# Designing an antibody Fv against a Sulfitobacter histidine kinase

The surface this antibody covers on its target, a histidine kinase from Sulfitobacter, is helical and acidic, with glutamate and aspartate side chains lying among hydrophobic ones.

Target sequence: MIDWLKINSLRDEIGKDDFPEVVEIFIEEVAEMISGLPPKGSRDTLGADLHALKGSALNLGFADFANLCQIGETRAANGDAAGIELEPILKCYEESKNAFLSGLENGKLT

Starting Fv: VH: EVQLVESGGGLIQPGGSLRLSCVVSGFKLFYFSMSWIRQAPGKGLEWVSVIKLFGNTYYADSVKGRFTISRDSSQNTLYLQMNSLRAEDTAVYYCARLLRRSTAWGQGTLVTVSS VL: DIQMTQSPSPLSASVGDRVTITCQASQDINRKLNWYQQKPGKAPKLLIHDATSLQAGVPSRFSGSGSGTDFTFTISSLQPEDIATYYCQQIASPITTFGGGTKVEIK

Predicted structure:
Amino acid sequence: MIDWLKINSLRDEIGKDDFPEVVEIFIEEVAEMISGLPPKGSRDTLGADLHALKGSALNLGFADFANLCQIGETRAANGDAAGIELEPILKCYEESKNAFLSGLENGKLT
Amino acid sequence: EVQLVESGGGLIQPGGSLRLSCVVSGFKLFYFSMSWIRQAPGKGLEWVSVIKLFGNTYYADSVKGRFTISRDSSQNTLYLQMNSLRAEDTAVYYCARLLRRSTAWGQGTLVTVSS
Amino acid sequence: DIQMTQSPSPLSASVGDRVTITCQASQDINRKLNWYQQKPGKAPKLLIHDATSLQAGVPSRFSGSGSGTDFTFTISSLQPEDIATYYCQQIASPITTFGGGTKVEIK
Repeated sequence: MIDWLKINSLRDEIGKDDFPEVVEIFIEEVAEMISGLPPKGSRDTLGADLHALKGSALNLGFADFANLCQIGETRAANGDAAGIELEPILKCYEESKNAFLSGLENGKLT
Repeated sequence: EVQLVESGGGLIQPGGSLRLSCVVSGFKLFYFSMSWIRQAPGKGLEWVSVIKLFGNTYYADSVKGRFTISRDSSQNTLYLQMNSLRAEDTAVYYCARLLRRSTAWGQGTLVTVSS
Repeated sequence: DIQMTQSPSPLSASVGDRVTITCQASQDINRKLNWYQQKPGKAPKLLIHDATSLQAGVPSRFSGSGSGTDFTFTISSLQPEDIATYYCQQIASPITTFGGGTKVEIK
């Protein structure tokens, strides 16, 4: 679900003082991308939207969420955007976000 | 120390092009949203463009279609490509890292667009 | 875009005066507003973040207040070194717009 080694490395590269705010920005930008998905957004662009979400997920170490975004992106590329089930993808994101925030509180970063 | 150093300004005729550079040190550019802000002589601050963390770009209406923000993470350098320059583009151009609790600004580089 | 209306545009005051600058946002931005000081030939300097929080090393005569759409920046006792132009900036949107600025001069 969460690649904590990736997140530790990311924190070290960003800097401890800036990392909390960069995390907030990451989550805000992902939330904005999610808000633009169907039904508010179009399934015509869903493949591109899932590609962007995958990139964001990989940067945060949200491995399971990134994998589901990849599967959805592949289905859209094969002409099956209408068949993509968004609910499991969004549920995985919420679970990943909650695990990430809980892990930050519980000292998974060393 | 966080430092941002702009360069590439100068005198150019209307319709010309310039590319501004901003070399940063003390942080890795790739992990931050980066902005260009300009200030015409004797005027206020005007936001120009931002490149966000994941590469999405936004532009002021006054520069859309003419200006392109980009970055080269290997060189830790932010760019602003300015095409079809107009007299109203005359300004000091700042690159900036604008976090909520801290900001870092360069010294600015002057672009003058005049016949 | 969120428009920021700043007043007064120019301001003249005497040393020791209380100076008040206001900024109004076109929509609710909560407390996502910054105040900057800019002296001639220099880049802007952040004084106050999140409407009320003073940056480290900034003198306590500077303060900010407000939330939502109406914001106030105050210099409790104007000093000669406070001659500058002051800007508000909203940070609620990726398009981080500035107020028009207030040039503070000594009478």

Antibody residues are labelled heavy or light and numbered sequentially along each chain. All structures and binding effects described here come from computation, not measurement.

At the start, heavy Y31 and F32 of CDR-H1 meet the area around target I14. In CDR-H2, heavy L53 and F54 cover target F26, while heavy K52 pairs with target E29. CDR-H3 holds target D18 and E21. Each mutant is built from, and compared with, the best design so far, called the template.

1. Heavy F32W and K52R are examined together, and the predicted result is binding on par with the template. Heavy R52 keeps the salt bridge to target E29 and adds one to E32. However, heavy W32 loses contact with target I14, and heavy R97 no longer pairs with target D18. The gains and losses may cancel, and the template stays.

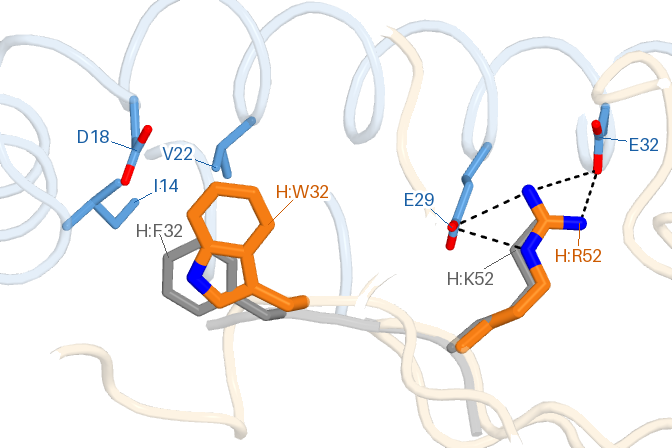
Heavy F32W and K52R near target I14, D18, V22, E29 and E32, with old side chains in gray, new ones in orange and target residues in blue. Each close-up shows one of several predicted models, with close polar atoms joined by dashes; some don't hold up in repeat predictions, and the text doesn't count them.

2. The heavy Y31H and F54L substitutions are predicted to help binding. Histidine still touches target L10 and I14 and hydrogen-bonds to E13. Leucine covers the same patch as phenylalanine, including target F26, V30 and M33, and adds a backbone hydrogen bond to E29. Heavy S102 also gains a hydrogen bond to target D18. The smaller side chains may let the loops settle more closely, and both enter the template.

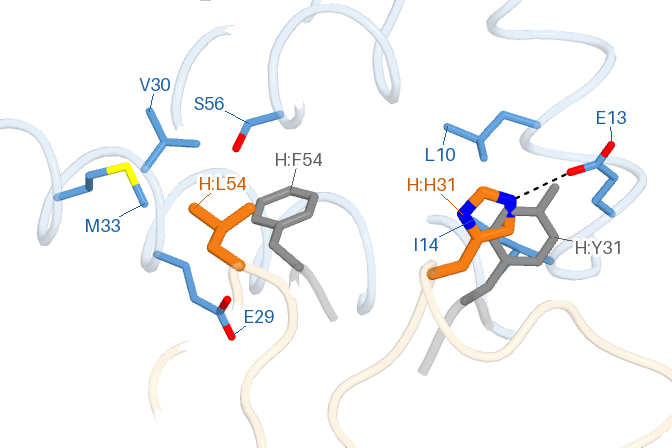
Heavy Y31H and F54L with target L10, E13, I14, E29, V30 and M33.

3. After heavy F30S and S33P, modelled binding is better than the template's. Heavy F30 only grazes target N59, so little is surrendered there. Proline rests against target I25, which the old serine scarcely reaches. Its nonpolar ring suits that neighbor and may stiffen the loop, although the pairing prevents assigning credit. Both substitutions are carried forward.

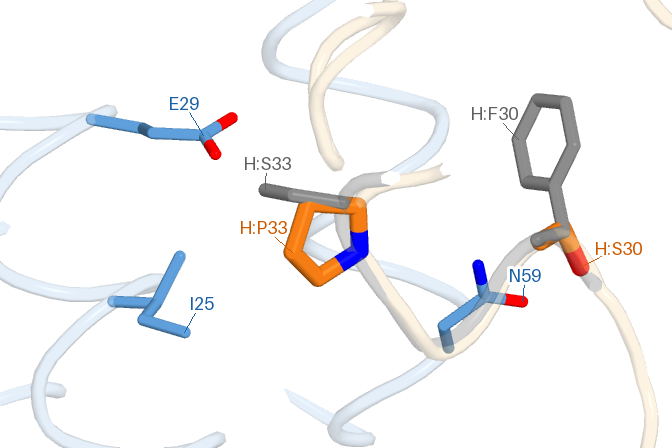
Heavy F30S and S33P with target I25, E29 and N59.

4. Once heavy L53Y and R101F are introduced, the predicted interaction weakens greatly. Tyrosine keeps target F26 and reaches S56, but gives up leucine's close fit against I25 and E29. Heavy F101 lacks the arginine's backbone hydrogen bond to target E21 and removes a positive charge from beside an acidic surface. Either could be costly, and neither is kept.

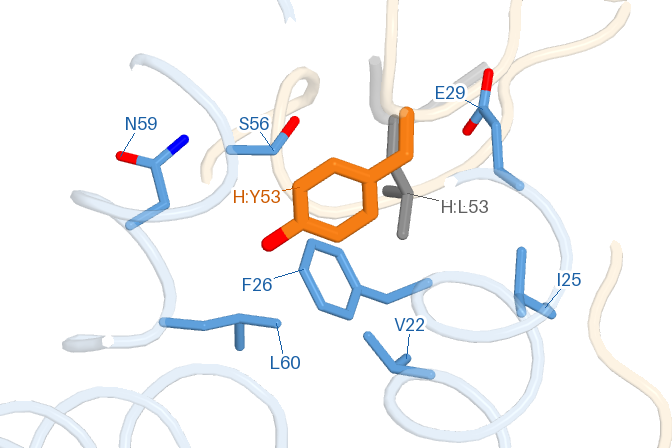
Heavy L53Y among target I25, F26, E29 and S56.

5. Consider heavy L54G with R100K: computed binding hardly changes. Lysine preserves arginine's contacts with target E21 and E24. Glycine loses the side-chain contacts with target E29, V30, M33 and S56, yet retains the backbone hydrogen bond to E29. This suggests that the backbone matters more than bulk at heavy position 54. The template is unchanged.

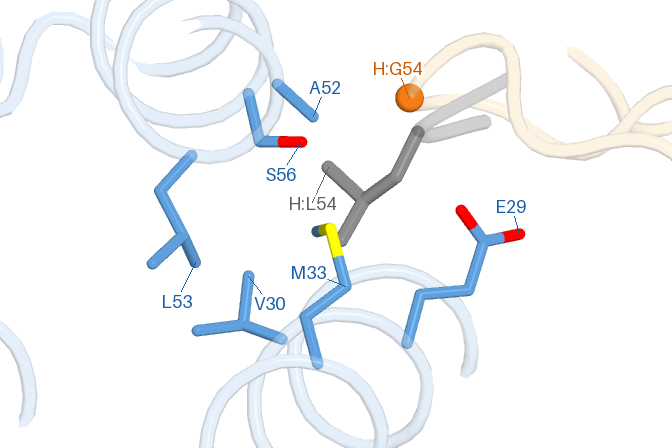
Heavy L54G beside target E29, V30, M33 and S56.

6. The mutant with heavy H31P and S102F is predicted to be a far weaker binder than the template. Proline keeps target I14 but lets go of L10 and E13. Phenylalanine replaces serine's hydrogen bond to target D18 with a nonpolar ring against D17 and D18, probably a poor exchange beside carboxylates. The mutant is set aside.

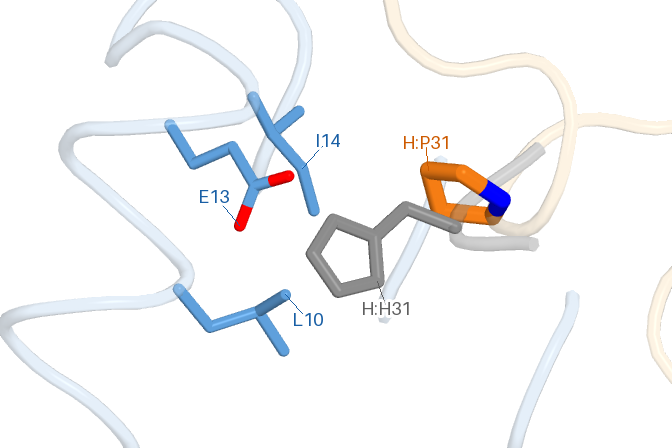
Heavy H31P with target L10, E13 and I14.

7. For heavy F32P with L53A, the computed result is a loss of binding relative to the template. Proline leaves target I14 and only brushes V22, while alanine retains target F26 but no longer lies against I25 and E29. New hydrogen bonds from heavy K28 and H31 to target E13 apparently fail to compensate, and the template stands.

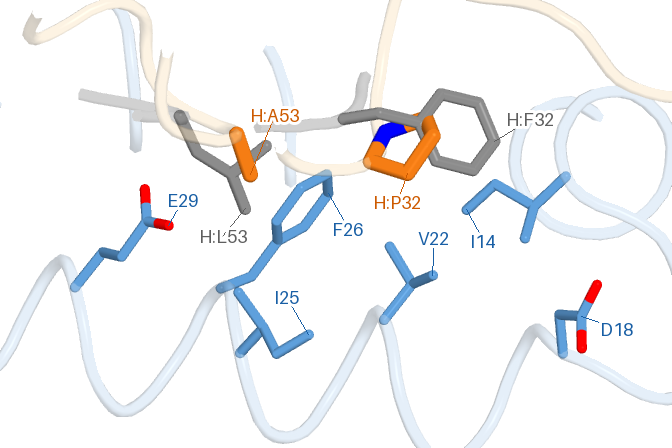
Heavy F32P and L53A with target I14, V22, I25, F26 and E29.

8. The heavy N56F and L99Y substitutions badly hurt predicted binding. Phenylalanine gains target M33, and tyrosine trades target D18 for I25 and a hydrogen bond to E28. Meanwhile, heavy F32 loses target I14 and heavy L54 loses target V30. The larger rings may shift the Fv away from its hydrophobic footing, but the contacts do not readily explain so large a loss. Neither is retained.

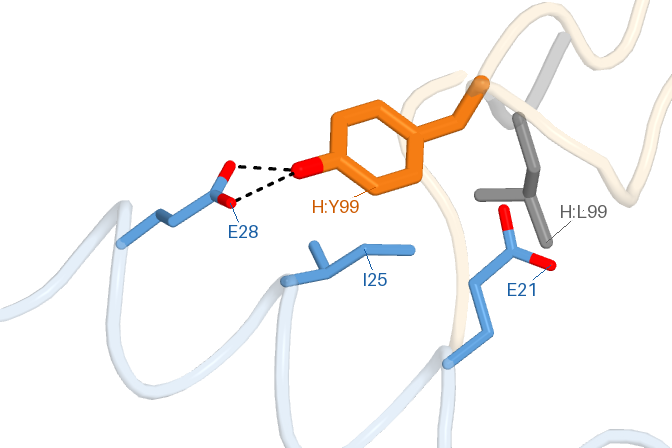
Heavy L99Y near target E21, I25 and E28, with the old binder superimposed on the new pose.

9. After heavy H31I and L54V, expected binding is worse than the template's. Isoleucine keeps target L10 and I14 but exchanges E13 for N59, and valine falls short of target V30 and S56. Because glycine is tolerated at heavy position 54 in mutant 5, lost reach is an unlikely sole cause. Removing histidine or introducing beta-branched side chains may matter more. The template remains.

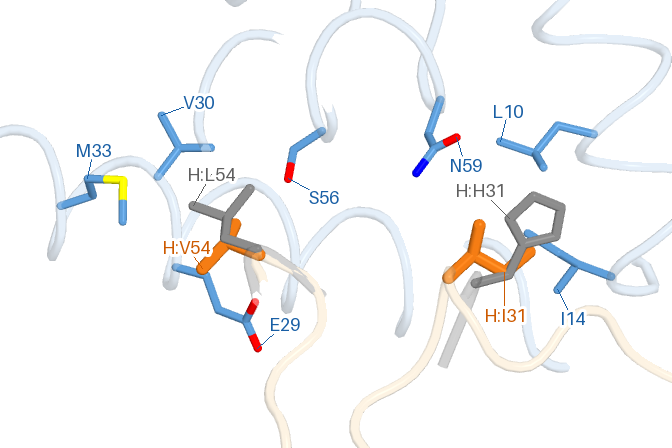
Heavy H31I and L54V with target L10, I14, V30, S56 and N59.

10. Once heavy H31Y, F32W, L54W and R100K are introduced, the modelled interaction weakens. Tyrosine keeps histidine's contacts, and lysine still pairs with target E24. Heavy W54, however, loses the backbone hydrogen bond to target E29. As in mutant 1, heavy W32 leaves target I14 and heavy R97 parts from target D18. The bulky tryptophans are plausible causes, and the whole set is dropped.

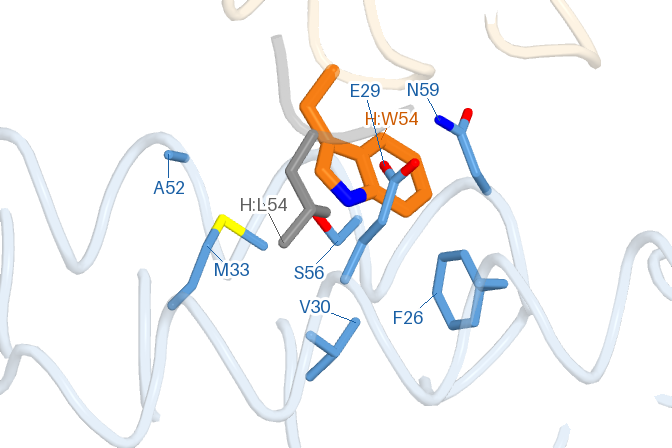
Heavy L54W among target F26, E29, M33, S56 and N59.

11. Now take heavy P33D with L53Y: predicted binding suffers severely. Aspartate replaces proline's contact with target I25 by a negative charge near target E29, where repulsion is likely. Tyrosine again abandons target I25, and neighboring heavy L54 loses its backbone hydrogen bond to target E29. The template keeps its proline and leucine.

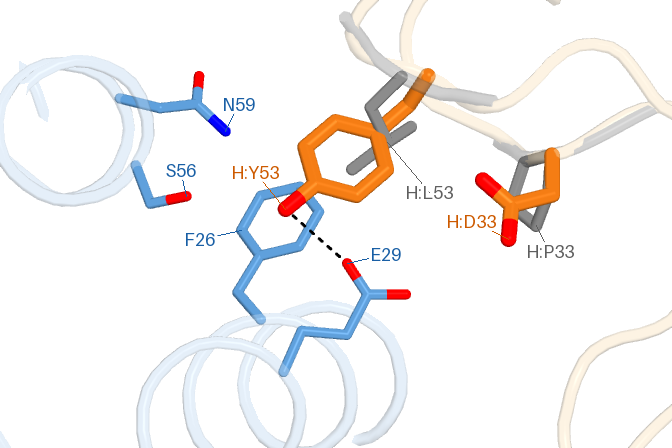
Heavy P33D and L53Y near target F26, E29 and S56, with the old binder superimposed on the new pose.

12. The mutant carrying heavy H31P, F32N, K52R and R97D is computed to be a far weaker binder than the template. It cannot be placed reliably on the target, so its contacts are unknown. In the template, heavy H31 and F32 cover target I14, and heavy R97 pairs with target D18. Disrupting that cover and reversing that charge are reasonable suspects. The mutant is discarded.

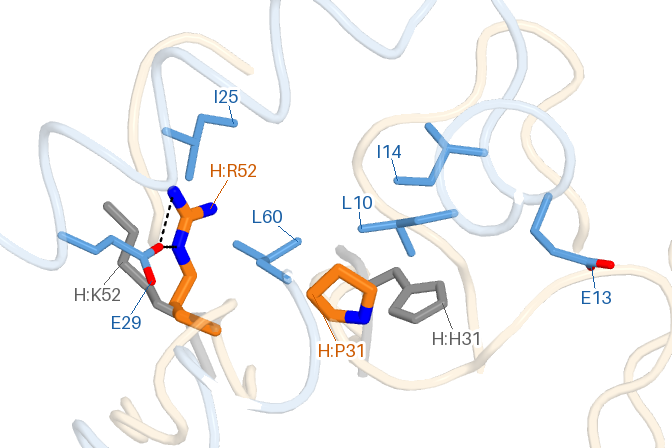
Heavy H31P and K52R with target L10, E13, I14, I25 and E29.

13. For heavy K52R, Y58L and T103S with light K32Y, the predicted result is a gain in binding over the template. Heavy R52 bridges to target E32 as well as E29, while the other new residues make no lasting target contact. Heavy K28 settles against target E13, and heavy R100 switches from target E24 to E28. Arginine's broad charged group offers a plausible explanation, but it is never tested alone and brings no net gain alongside heavy F32W in mutant 1. All four substitutions join the template.

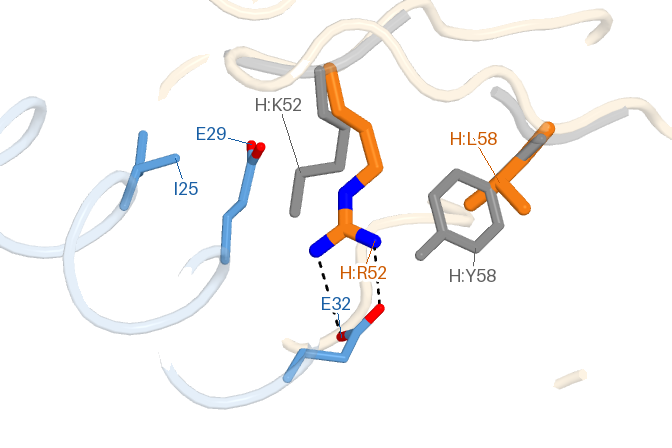
Heavy K52R and Y58L with target I25, E29 and E32.

14. The heavy H31N and L99D substitutions sharply reduce modelled binding. Asparagine keeps the hydrogen bond to target E13 but loses L10. Aspartate sits close to the like charges of target D18 and E21, and heavy S102 loses its hydrogen bond to target D18. Repulsion probably adds to the cost of thinner contact, and neither substitution is kept.

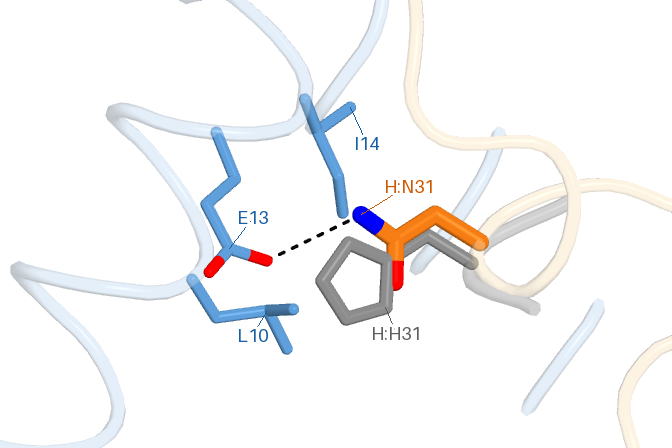
Heavy H31N with target L10, E13 and I14.

15. After heavy F32Y and L53F, predicted binding is worse than the template's. Tyrosine keeps target I14 and V22 but loses D18. Heavy F53 behaves like tyrosine at that position, reaching target S56 while ceasing to lie against I25 and E29. This suggests that the ring itself fits poorly, with or without a hydroxyl. The template stays.

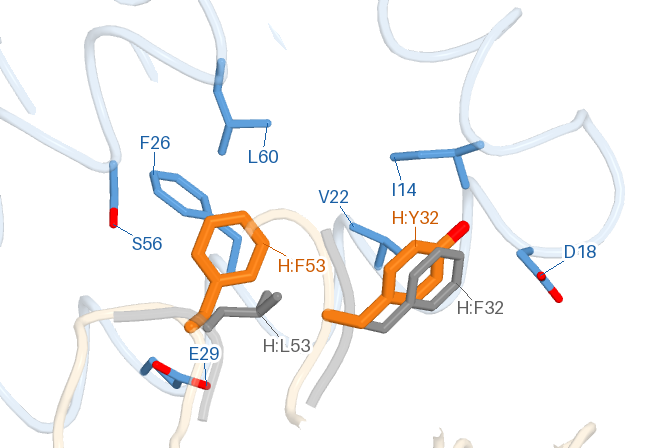
Heavy F32Y and L53F with target I14, D18, V22, F26, E29 and S56.

16. Consider heavy F32L with N56Y: expected binding stays about the same. Leucine retains target I14 while losing D18 and V22, and tyrosine makes no persistent contact. CDR-H1 adjusts around target E13, where heavy K28 swaps a salt bridge for a backbone hydrogen bond and heavy F27 comes into contact. These shifts may offset the smaller side chain, and the template is retained.

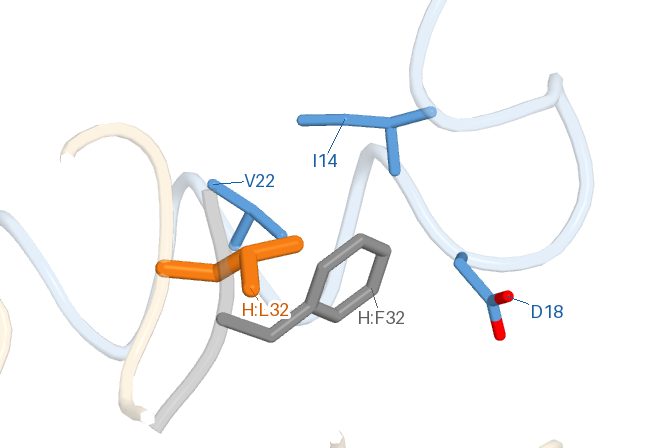
Heavy F32L with target I14, D18 and V22.

The best design overall is mutant 13, which carries heavy F30S, Y31H, S33P, K52R, F54L, Y58L and T103S, plus light K32Y. Its interface is modelled with confidence, and it is predicted to bind far better than the starting Fv.

Final Fv: VH: EVQLVESGGGLIQPGGSLRLSCVVSGFKLSHFPMSWIRQAPGKGLEWVSVIRLLGNTLYADSVKGRFTISRDSSQNTLYLQMNSLRAEDTAVYYCARLLRRSSAWGQGTLVTVSS VL: DIQMTQSPSPLSASVGDRVTITCQASQDINRYLNWYQQKPGKAPKLLIHDATSLQAGVPSRFSGSGSGTDFTFTISSLQPEDIATYYCQQIASPITTFGGGTKVEIK

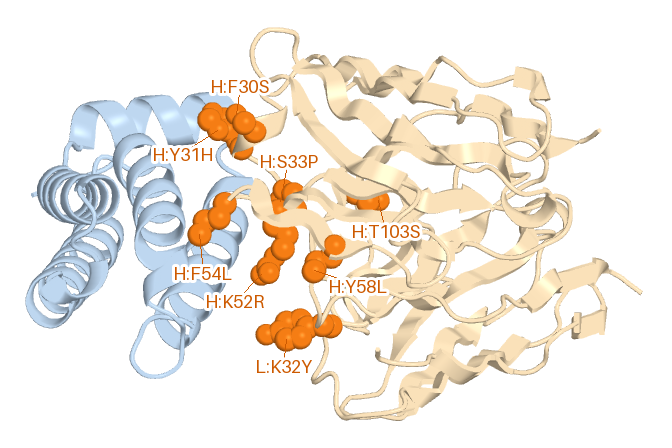
The whole final complex, with the target in pale blue, the binder in pale orange and side chains that differ from the start as orange spheres.

The predictions favor a heavy-chain interface that combines moderately sized hydrophobic residues with positive charges, although every substitution is tested in company, so individual preferences are inferred. In CDR-H1, heavy position 31 favors histidine, which both covers target L10 and I14 and can hydrogen-bond to E13. Heavy position 32 accepts phenylalanine or leucine against target I14, and heavy P33 suits target I25. In CDR-H2, heavy L53 spans target I25, F26 and E29, while heavy position 54 does best with leucine or glycine and a backbone hydrogen bond to target E29.

Around this core, heavy K28, R52, R97, R100 and R101 meet the target's carboxylates, heavy L99 lies against target D18 and E21, and heavy S102 hydrogen-bonds to target D18. The predictions disfavor designs with aspartate at heavy positions 33, 97 or 99, proline at heavy 31 or 32, alanine or an aromatic ring at heavy 53, or aromatic residues at heavy 99, 101 or 102.